User: The target is an EthD domain-containing protein from Mycosphaerellales.

Target sequence: MVYQFMVFAPRKAGITHEYFKQRYERHMQMIEGLCKGAEPLSHTRFYPIHDSNTDKPVLLAGEPGENDYSTIVLMEFQDEAAFQRFYQSLLTEEANDKILADEAGFWERKGMKAFAVESCKTWGS

Starting nanobody, numbered sequentially along the chain: QVQLQESGGGLVQAGGSLRLSCAAAGRTSDTYNYGWFRQAPGKEREFVGTMAGLWGFTYYADSVKGRFIISRDNAKNTVYLQMNSLKPEDTAVYYCAAGRGEVDTPSSYAYWGQGTQVTVSS

Predicted starting complex, target first:
Amino acid sequence: MVYQFMVFAPRKAGITHEYFKQRYERHMQMIEGLCKGAEPLSHTRFYPIHDSNTDKPVLLAGEPGENDYSTIVLMEFQDEAAFQRFYQSLLTEEANDKILADEAGFWERKGMKAFAVESCKTWGS
Amino acid sequence: QVQLQESGGGLVQAGGSLRLSCAAAGRTSDTYNYGWFRQAPGKEREFVGTMAGLWGFTYYADSVKGRFIISRDNAKNTVYLQMNSLKPEDTAVYYCAAGRGEVDTPSSYAYWGQGTQVTVSS
């Protein structure tokens, strides 16, 4: 079975959700170039729909949080070793510095959480 | 330019727990990997686990997975190694290290602490 994990990322204070989304999509172009040869099977960004007047997530249920996430990312790898090769490809001094400098412009790192997950389905393929 | 000091070592019975601390001072950075290594008498230093730079993901040697947990208190510039379900073979001097690059490779770590002794009695 594939190795999957999710990252929950809030945006940096003082930016809009649309700006965050645009920056993250550009960020992924940089990541793709830096991890060449060690790419995940997939890297999917889920951006919660935001209210255009308040710039807050449109909650279908639940209470608003203090640091709502601006994206939820699902990553998939062949196995845990493939994930480790991907992460290590980004830990070189050059790659690490470039990634952190770019992230500082759109992402609130202190609020990030990541979990390895198991997926189970009731319906679908 | 980074100084590392381990503490929290001691004598504990098999099955017990112990938490090591690694206090970092100087020009510390969120970009460093903060690794734990150990060296038993007559053996080579071996990788225990690390909290990697960039995003802070943790990696562990197979021999300690599920028993050891690395965490960090950024306000205190301190990295912890929580050791649970300790076994006699965990007896070693434990070293904290900081560096960039590959997480399980000692030569990737430029800065090392002095070590703290952990002894697990049967």

Expert: All structures and binding outcomes here come from computation rather than measurement.

User: Does the nanobody with D30N and Y59H bind less or more avidly than the starting design, our reference?

Expert: Less avidly, by prediction. Binder Asn30 loses the aspartate's salt bridge to target Arg109. Binder Tyr59 rests against target Gln84 and Tyr87, whereas the smaller histidine only grazes Gln84. Either loss could matter.

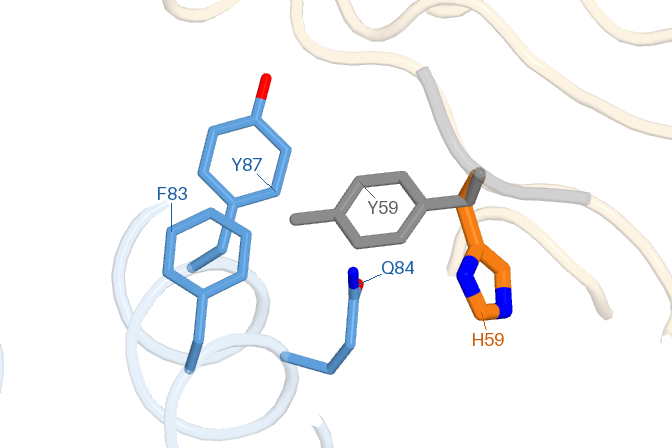
Y59H beside target Phe83, Gln84 and Tyr87, with the old side chain gray, the new one orange and target residues blue. Here and below, any dashes link polar atoms that lie close in one sampled model; a bond that most other predictions lack is treated as absent in the text.

User: What is the expected effect of T31I with V103I?

Expert: They are expected to diminish binding greatly. Binder Thr31 touches target Leu100 and hydrogen-bonds through its backbone to Asn96, while binder Val103 skims target Gln88 and Leu91. The variant cannot be placed reliably, leaving the cause open.

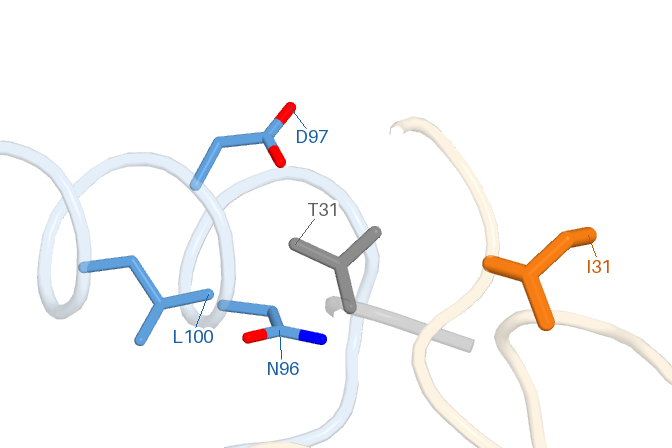
T31I overlaid on the reference pose, near target Asn96, Asp97 and Leu100.

User: Good or bad for binding: D30G with E102R?

Expert: Neither, as modelled, so the reference stays. Binder Gly30 gives up the salt bridge to target Arg109, and binder Arg102, like the glutamate, hardly reaches target Gln88. The bridge seems dispensable, which casts suspicion on Y59H in the first design.

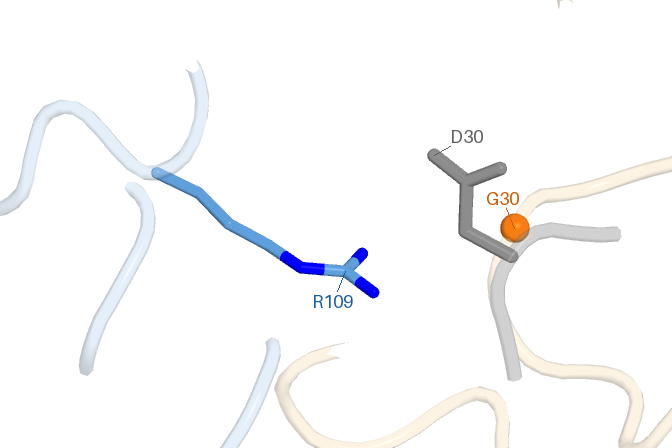
D30G beside target Arg109.

User: Would T31I with L54I compromise the binder's hold?

Expert: Yes, severely, the prediction says. Binder Leu54 nestles among target Tyr87, Leu90, Ile99 and Leu100. Isoleucine branches closer to the backbone and might fit differently, but there is no dependable structure, and T31I is shared with another large loss.

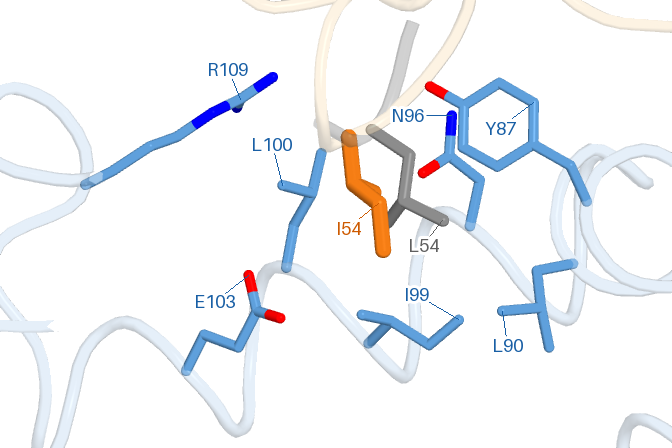
L54I among target Tyr87, Leu90, Ile99 and Leu100.

User: Does the design with L54V and E102K bind more tightly than the reference?

Expert: No, it is predicted to bind about as tightly, and is not kept. Binder Val54 retains target Ile99 and Leu100, trading packing against Tyr87 and Leu90 for Leu91 and Asn96. Binder Lys102 only brushes target Leu91. This hydrophobic patch apparently accepts a smaller, branched side chain.

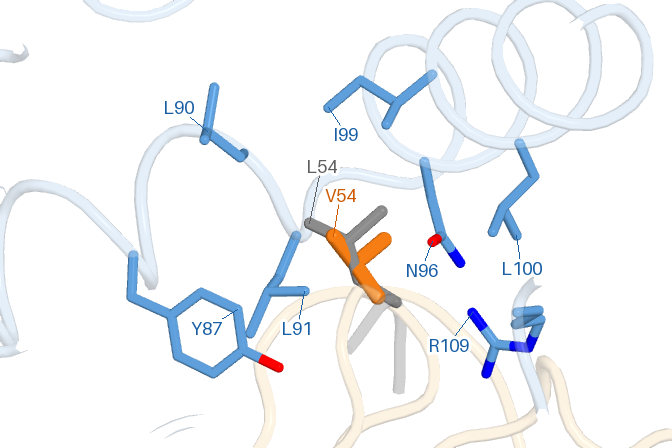
L54V among target Leu91, Asn96, Ile99 and Leu100.

User: Is binding less or more avid with W55Y and G101P?

Expert: Far less avid in the prediction. Binder Trp55 lies against target Phe86, Tyr87 and Leu90 and hydrogen-bonds to Glu103. Tyrosine may fill that space poorly, or proline may constrain the binder's CDR3 loop near target Leu91. The variant's placement is too uncertain to tell.

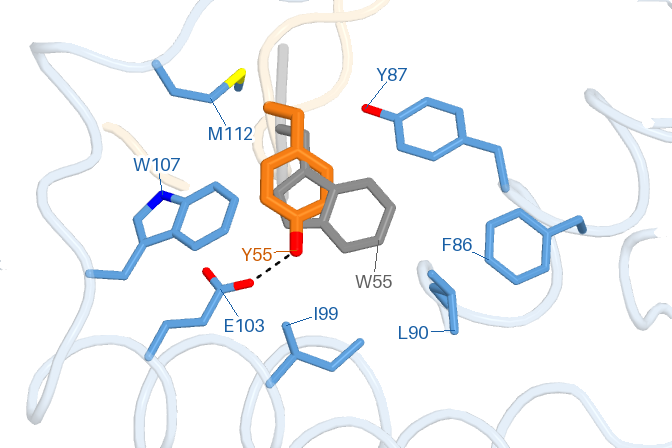
W55Y near target Phe86, Tyr87, Leu90 and Glu103.

User: What should I expect from D30S with F57I?

Expert: Expect diminished binding. Binder Phe57 sits among target Phe5, Phe83, Tyr87 and Ala114, a largely aromatic pocket. No reliable pose emerges, but since an earlier design tolerates losing binder Asp30, removing the ring is the likelier cause.

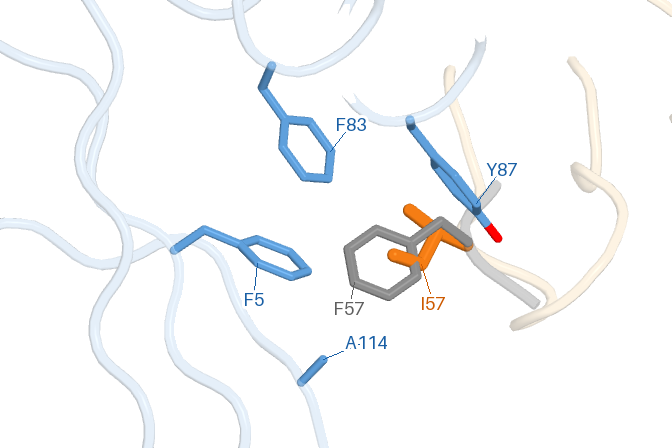
F57I among target Phe5, Phe83, Tyr87 and Ala114.

User: Is T31I with L54W good or bad?

Expert: Very bad for predicted binding, with no trustworthy structure. Tryptophan could overfill the space binder Leu54 occupies between target Leu90, Ile99 and Leu100. However, every design with T31I so far fares badly, so tryptophan cannot be singled out.

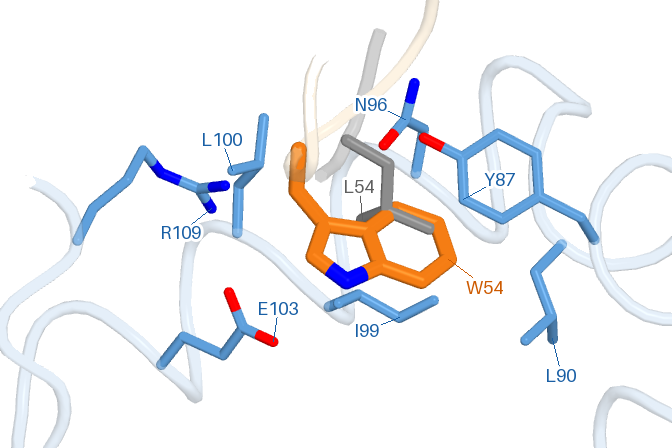
L54W among target Tyr87, Leu90, Ile99 and Leu100.

User: Would N33D with Y59R loosen the hold?

Expert: Yes, a looser hold is predicted. Binder Asn33 scarcely meets target Leu91, while binder Tyr59 leans on target Gln84 and Tyr87. New charges may be unwelcome beside these uncharged residues, though the variant's contacts are unresolved.

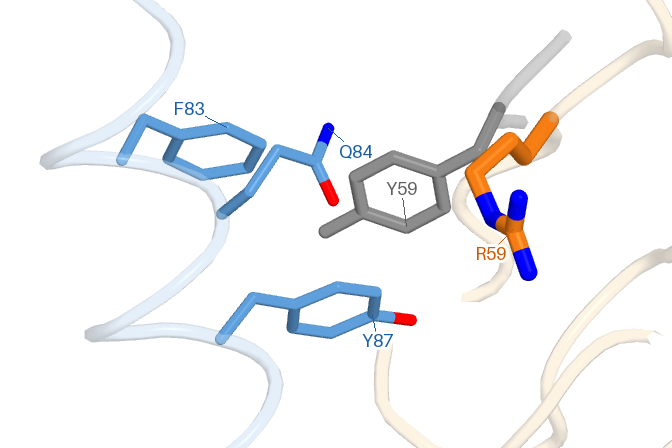
Y59R beside target Phe83, Gln84 and Tyr87.

User: Does L54M with G101D bind more tightly?

Expert: Yes, more tightly as computed, and this becomes the reference. Binder Met54 keeps the leucine's hydrophobic partners and adds packing and a backbone hydrogen bond to target Asn96. Where glycine makes only faint contact, the backbone of binder Asp101 bonds to target Gln88 and the backbone of Leu91. Methionine's flexibility, a better-seated CDR3, or both may be responsible.

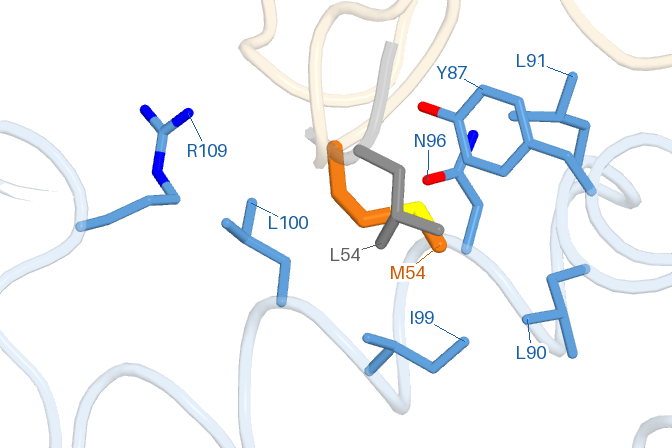
L54M among target Tyr87, Leu90, Asn96, Ile99 and Leu100.

User: What effect is expected from Y59L with V103I?

Expert: They are expected to enhance binding, and both join the reference. Binder Leu59 keeps target Gln84 and Tyr87 and also reaches Phe83, while binder Ile103 preserves the valine's backbone bond to target Gln88. The added hydrophobic contact plausibly helps, although neither mutation is tested alone.

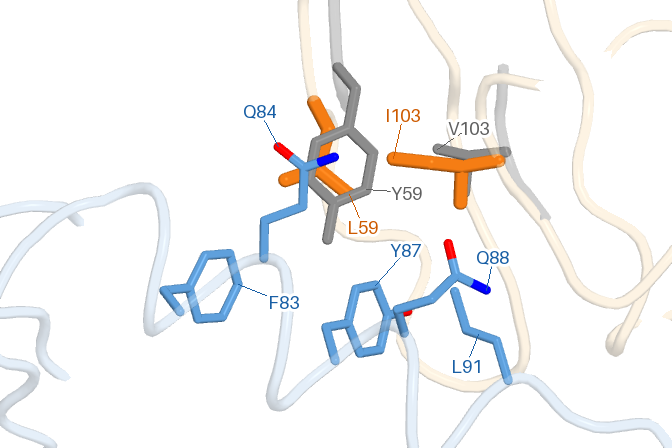
Y59L and V103I with target Phe83, Gln84, Tyr87, Gln88 and Leu91.

User: Good or bad: F57R with D101L?

Expert: Very bad, according to the prediction. Arginine would bring a charge into the aromatic pocket that holds binder Phe57, and leucine may disturb binder Asp101's bonds to target Gln88, Leu91 and Glu93. Without a credible pose, both remain inferences.

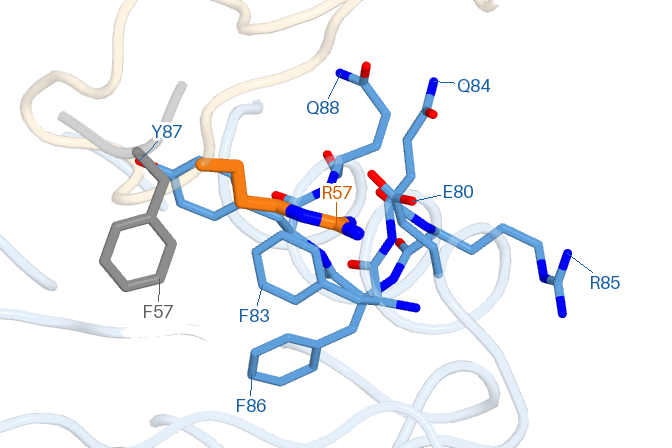
F57R overlaid on the reference pose, near target Phe83, Gln84 and Tyr87.

User: Would T31A with I103F compromise the hold?

Expert: Unlikely; the modelled hold tightens, making this the reference. Binder Ala31 keeps the backbone bond to target Asn96 but sheds the threonine's packing and its hydrogen bond to Asp97. Binder Phe103 retains its backbone bond and now lies across target Gln84, Gln88 and Leu91. The ring's wider coverage of this helix may explain the gain.

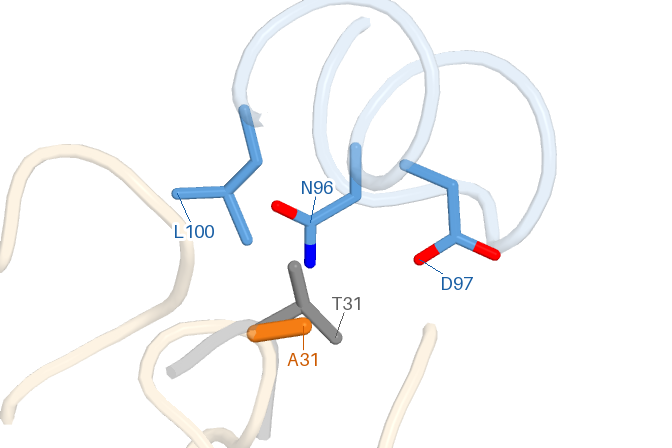
T31A near target Asn96, Asp97 and Leu100.

User: Does F57L with D101Y bind more tightly than that reference?

Expert: No, much less tightly by prediction. Binder Leu57 loses target Ala114 and the backbone bond to Tyr87. Binder Tyr101 gains contacts with target Thr92, Glu93, Asn96 and Asp97 but forfeits the backbone bonds to Gln88 and Leu91. The new contacts apparently do not compensate.

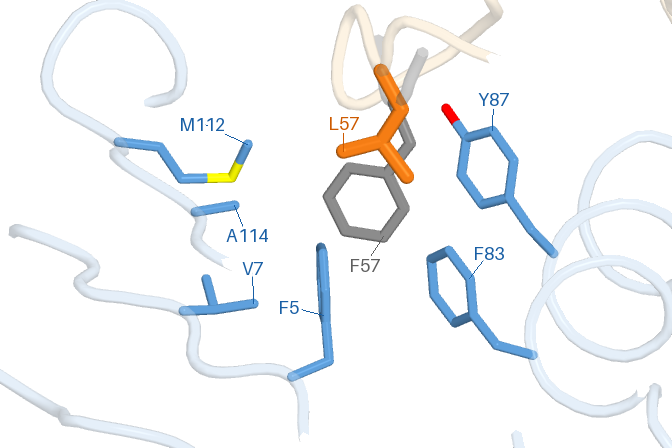
F57L among target Phe5, Phe83, Tyr87 and Ala114.

User: Does A31S with D101T bind less or more avidly?

Expert: Far less avidly, as modelled. Binder Ser31 loses the backbone bond to target Asn96, and binder Thr101 those to target Gln88 and Leu91, leaving only glancing contacts. Even modest side-chain changes seem able to unseat a loop's backbone.

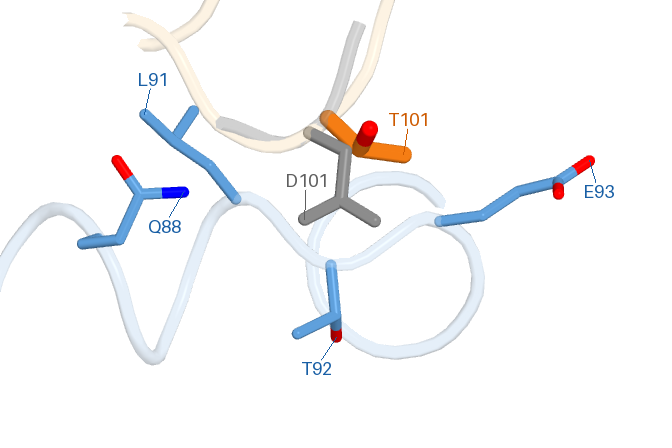
D101T near target Gln88, Leu91, Thr92 and Glu93.

User: How are G53T and F57L expected to affect binding?

Expert: They are expected to diminish it sharply. Binder Thr53 gains a backbone bond to target Arg109, which the glycine only skims. Binder Leu57, however, loses target Phe83, Ala114 and the bond to Tyr87, again suggesting an underfilled pocket. Replacing glycine may also strain CDR2.

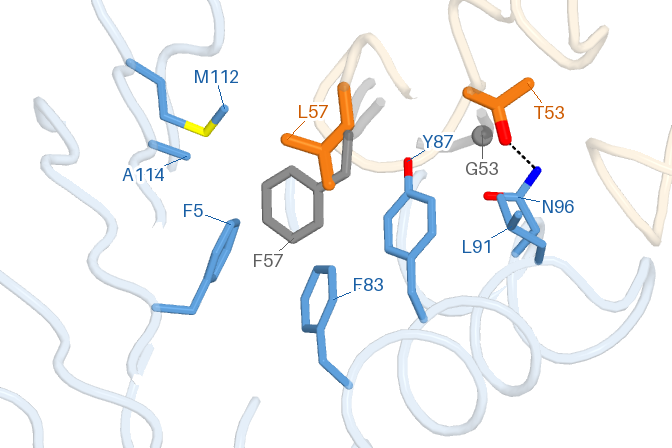
F57L and G53T with target Phe5, Phe83, Tyr87, Leu91 and Ala114.

User: Is R100G with D101Y good or bad for binding?

Expert: Very bad, as computed. Binder Arg100 lies against target Glu93 and forms a salt bridge with Asp97, whereas glycine makes no lasting contact. Binder Tyr101 touches target Leu91, Thr92 and Glu93 but again lacks the backbone bonds. Both changes probably weaken CDR3's anchoring.

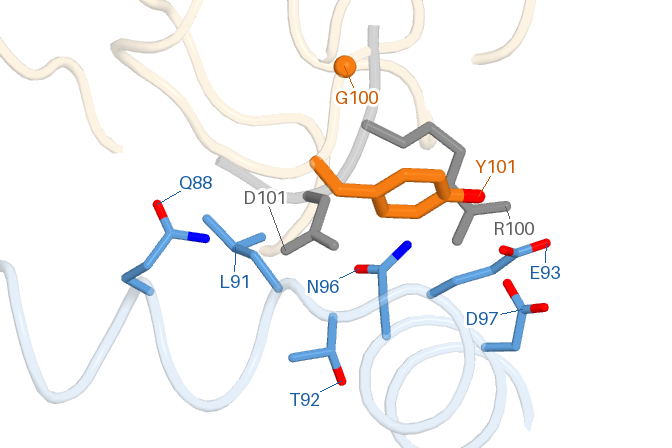
D101Y and R100G near target Gln88, Leu91, Glu93 and Asp97.

User: Would A31I with F57L compromise the hold?

Expert: Yes, the predicted hold is far weaker. No convincing pose shows why, but both substitutions recur in poor designs. Binder Ile31 may be too bulky beside target Asn96, and binder Leu57 offers no ring to the target's aromatic pocket.

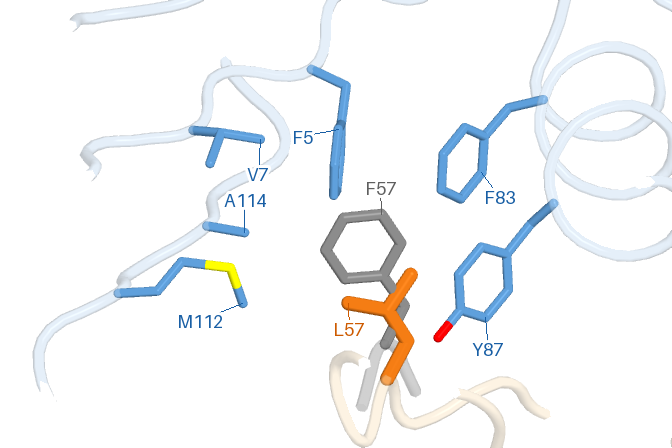
F57L beside target Phe5, Val7, Phe83, Tyr87 and Ala114.

User: Which design is best overall?

Expert: The one carrying T31A, L54M, Y59L, G101D and V103F. It is predicted to bind far better than the start, with a confidently modelled interface.

Final sequence: QVQLQESGGGLVQAGGSLRLSCAAAGRTSDAYNYGWFRQAPGKEREFVGTMAGMWGFTLYADSVKGRFIISRDNAKNTVYLQMNSLKPEDTAVYYCAAGRDEFDTPSSYAYWGQGTQVTVSS

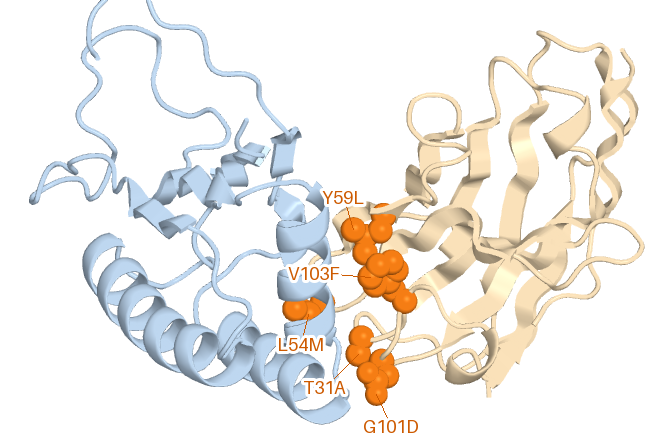
The final complex, with the target pale blue, the binder pale orange and side chains that differ from the start as orange spheres.

User: What does this target want from a binder?

Expert: The predictions favor a hydrophobic CDR2 gathered around target Tyr87. Binder Phe57 fills the aromatic pocket, and binder Trp55 combines broad packing with a hydrogen bond to target Glu103. Flexible binder Met54 suits target Leu90, Ile99 and Leu100, while binder Leu59 reaches target Phe83.

In CDR3, they favor positive Arg100 facing target Glu93 and Asp97, binder Asp101 with its backbone bonded to target Gln88 and Leu91, and aromatic binder Phe103 along the helix. Binder position 31 does best small, while 30 and 102 appear more forgiving.

Because mutations come in pairs, individual effects are inferred. Still, the predictions argue against isoleucine at binder position 31, histidine or arginine at 59, and replacing Phe57 or Asp101, with thinner evidence against replacing Gly53, Trp55 or Arg100.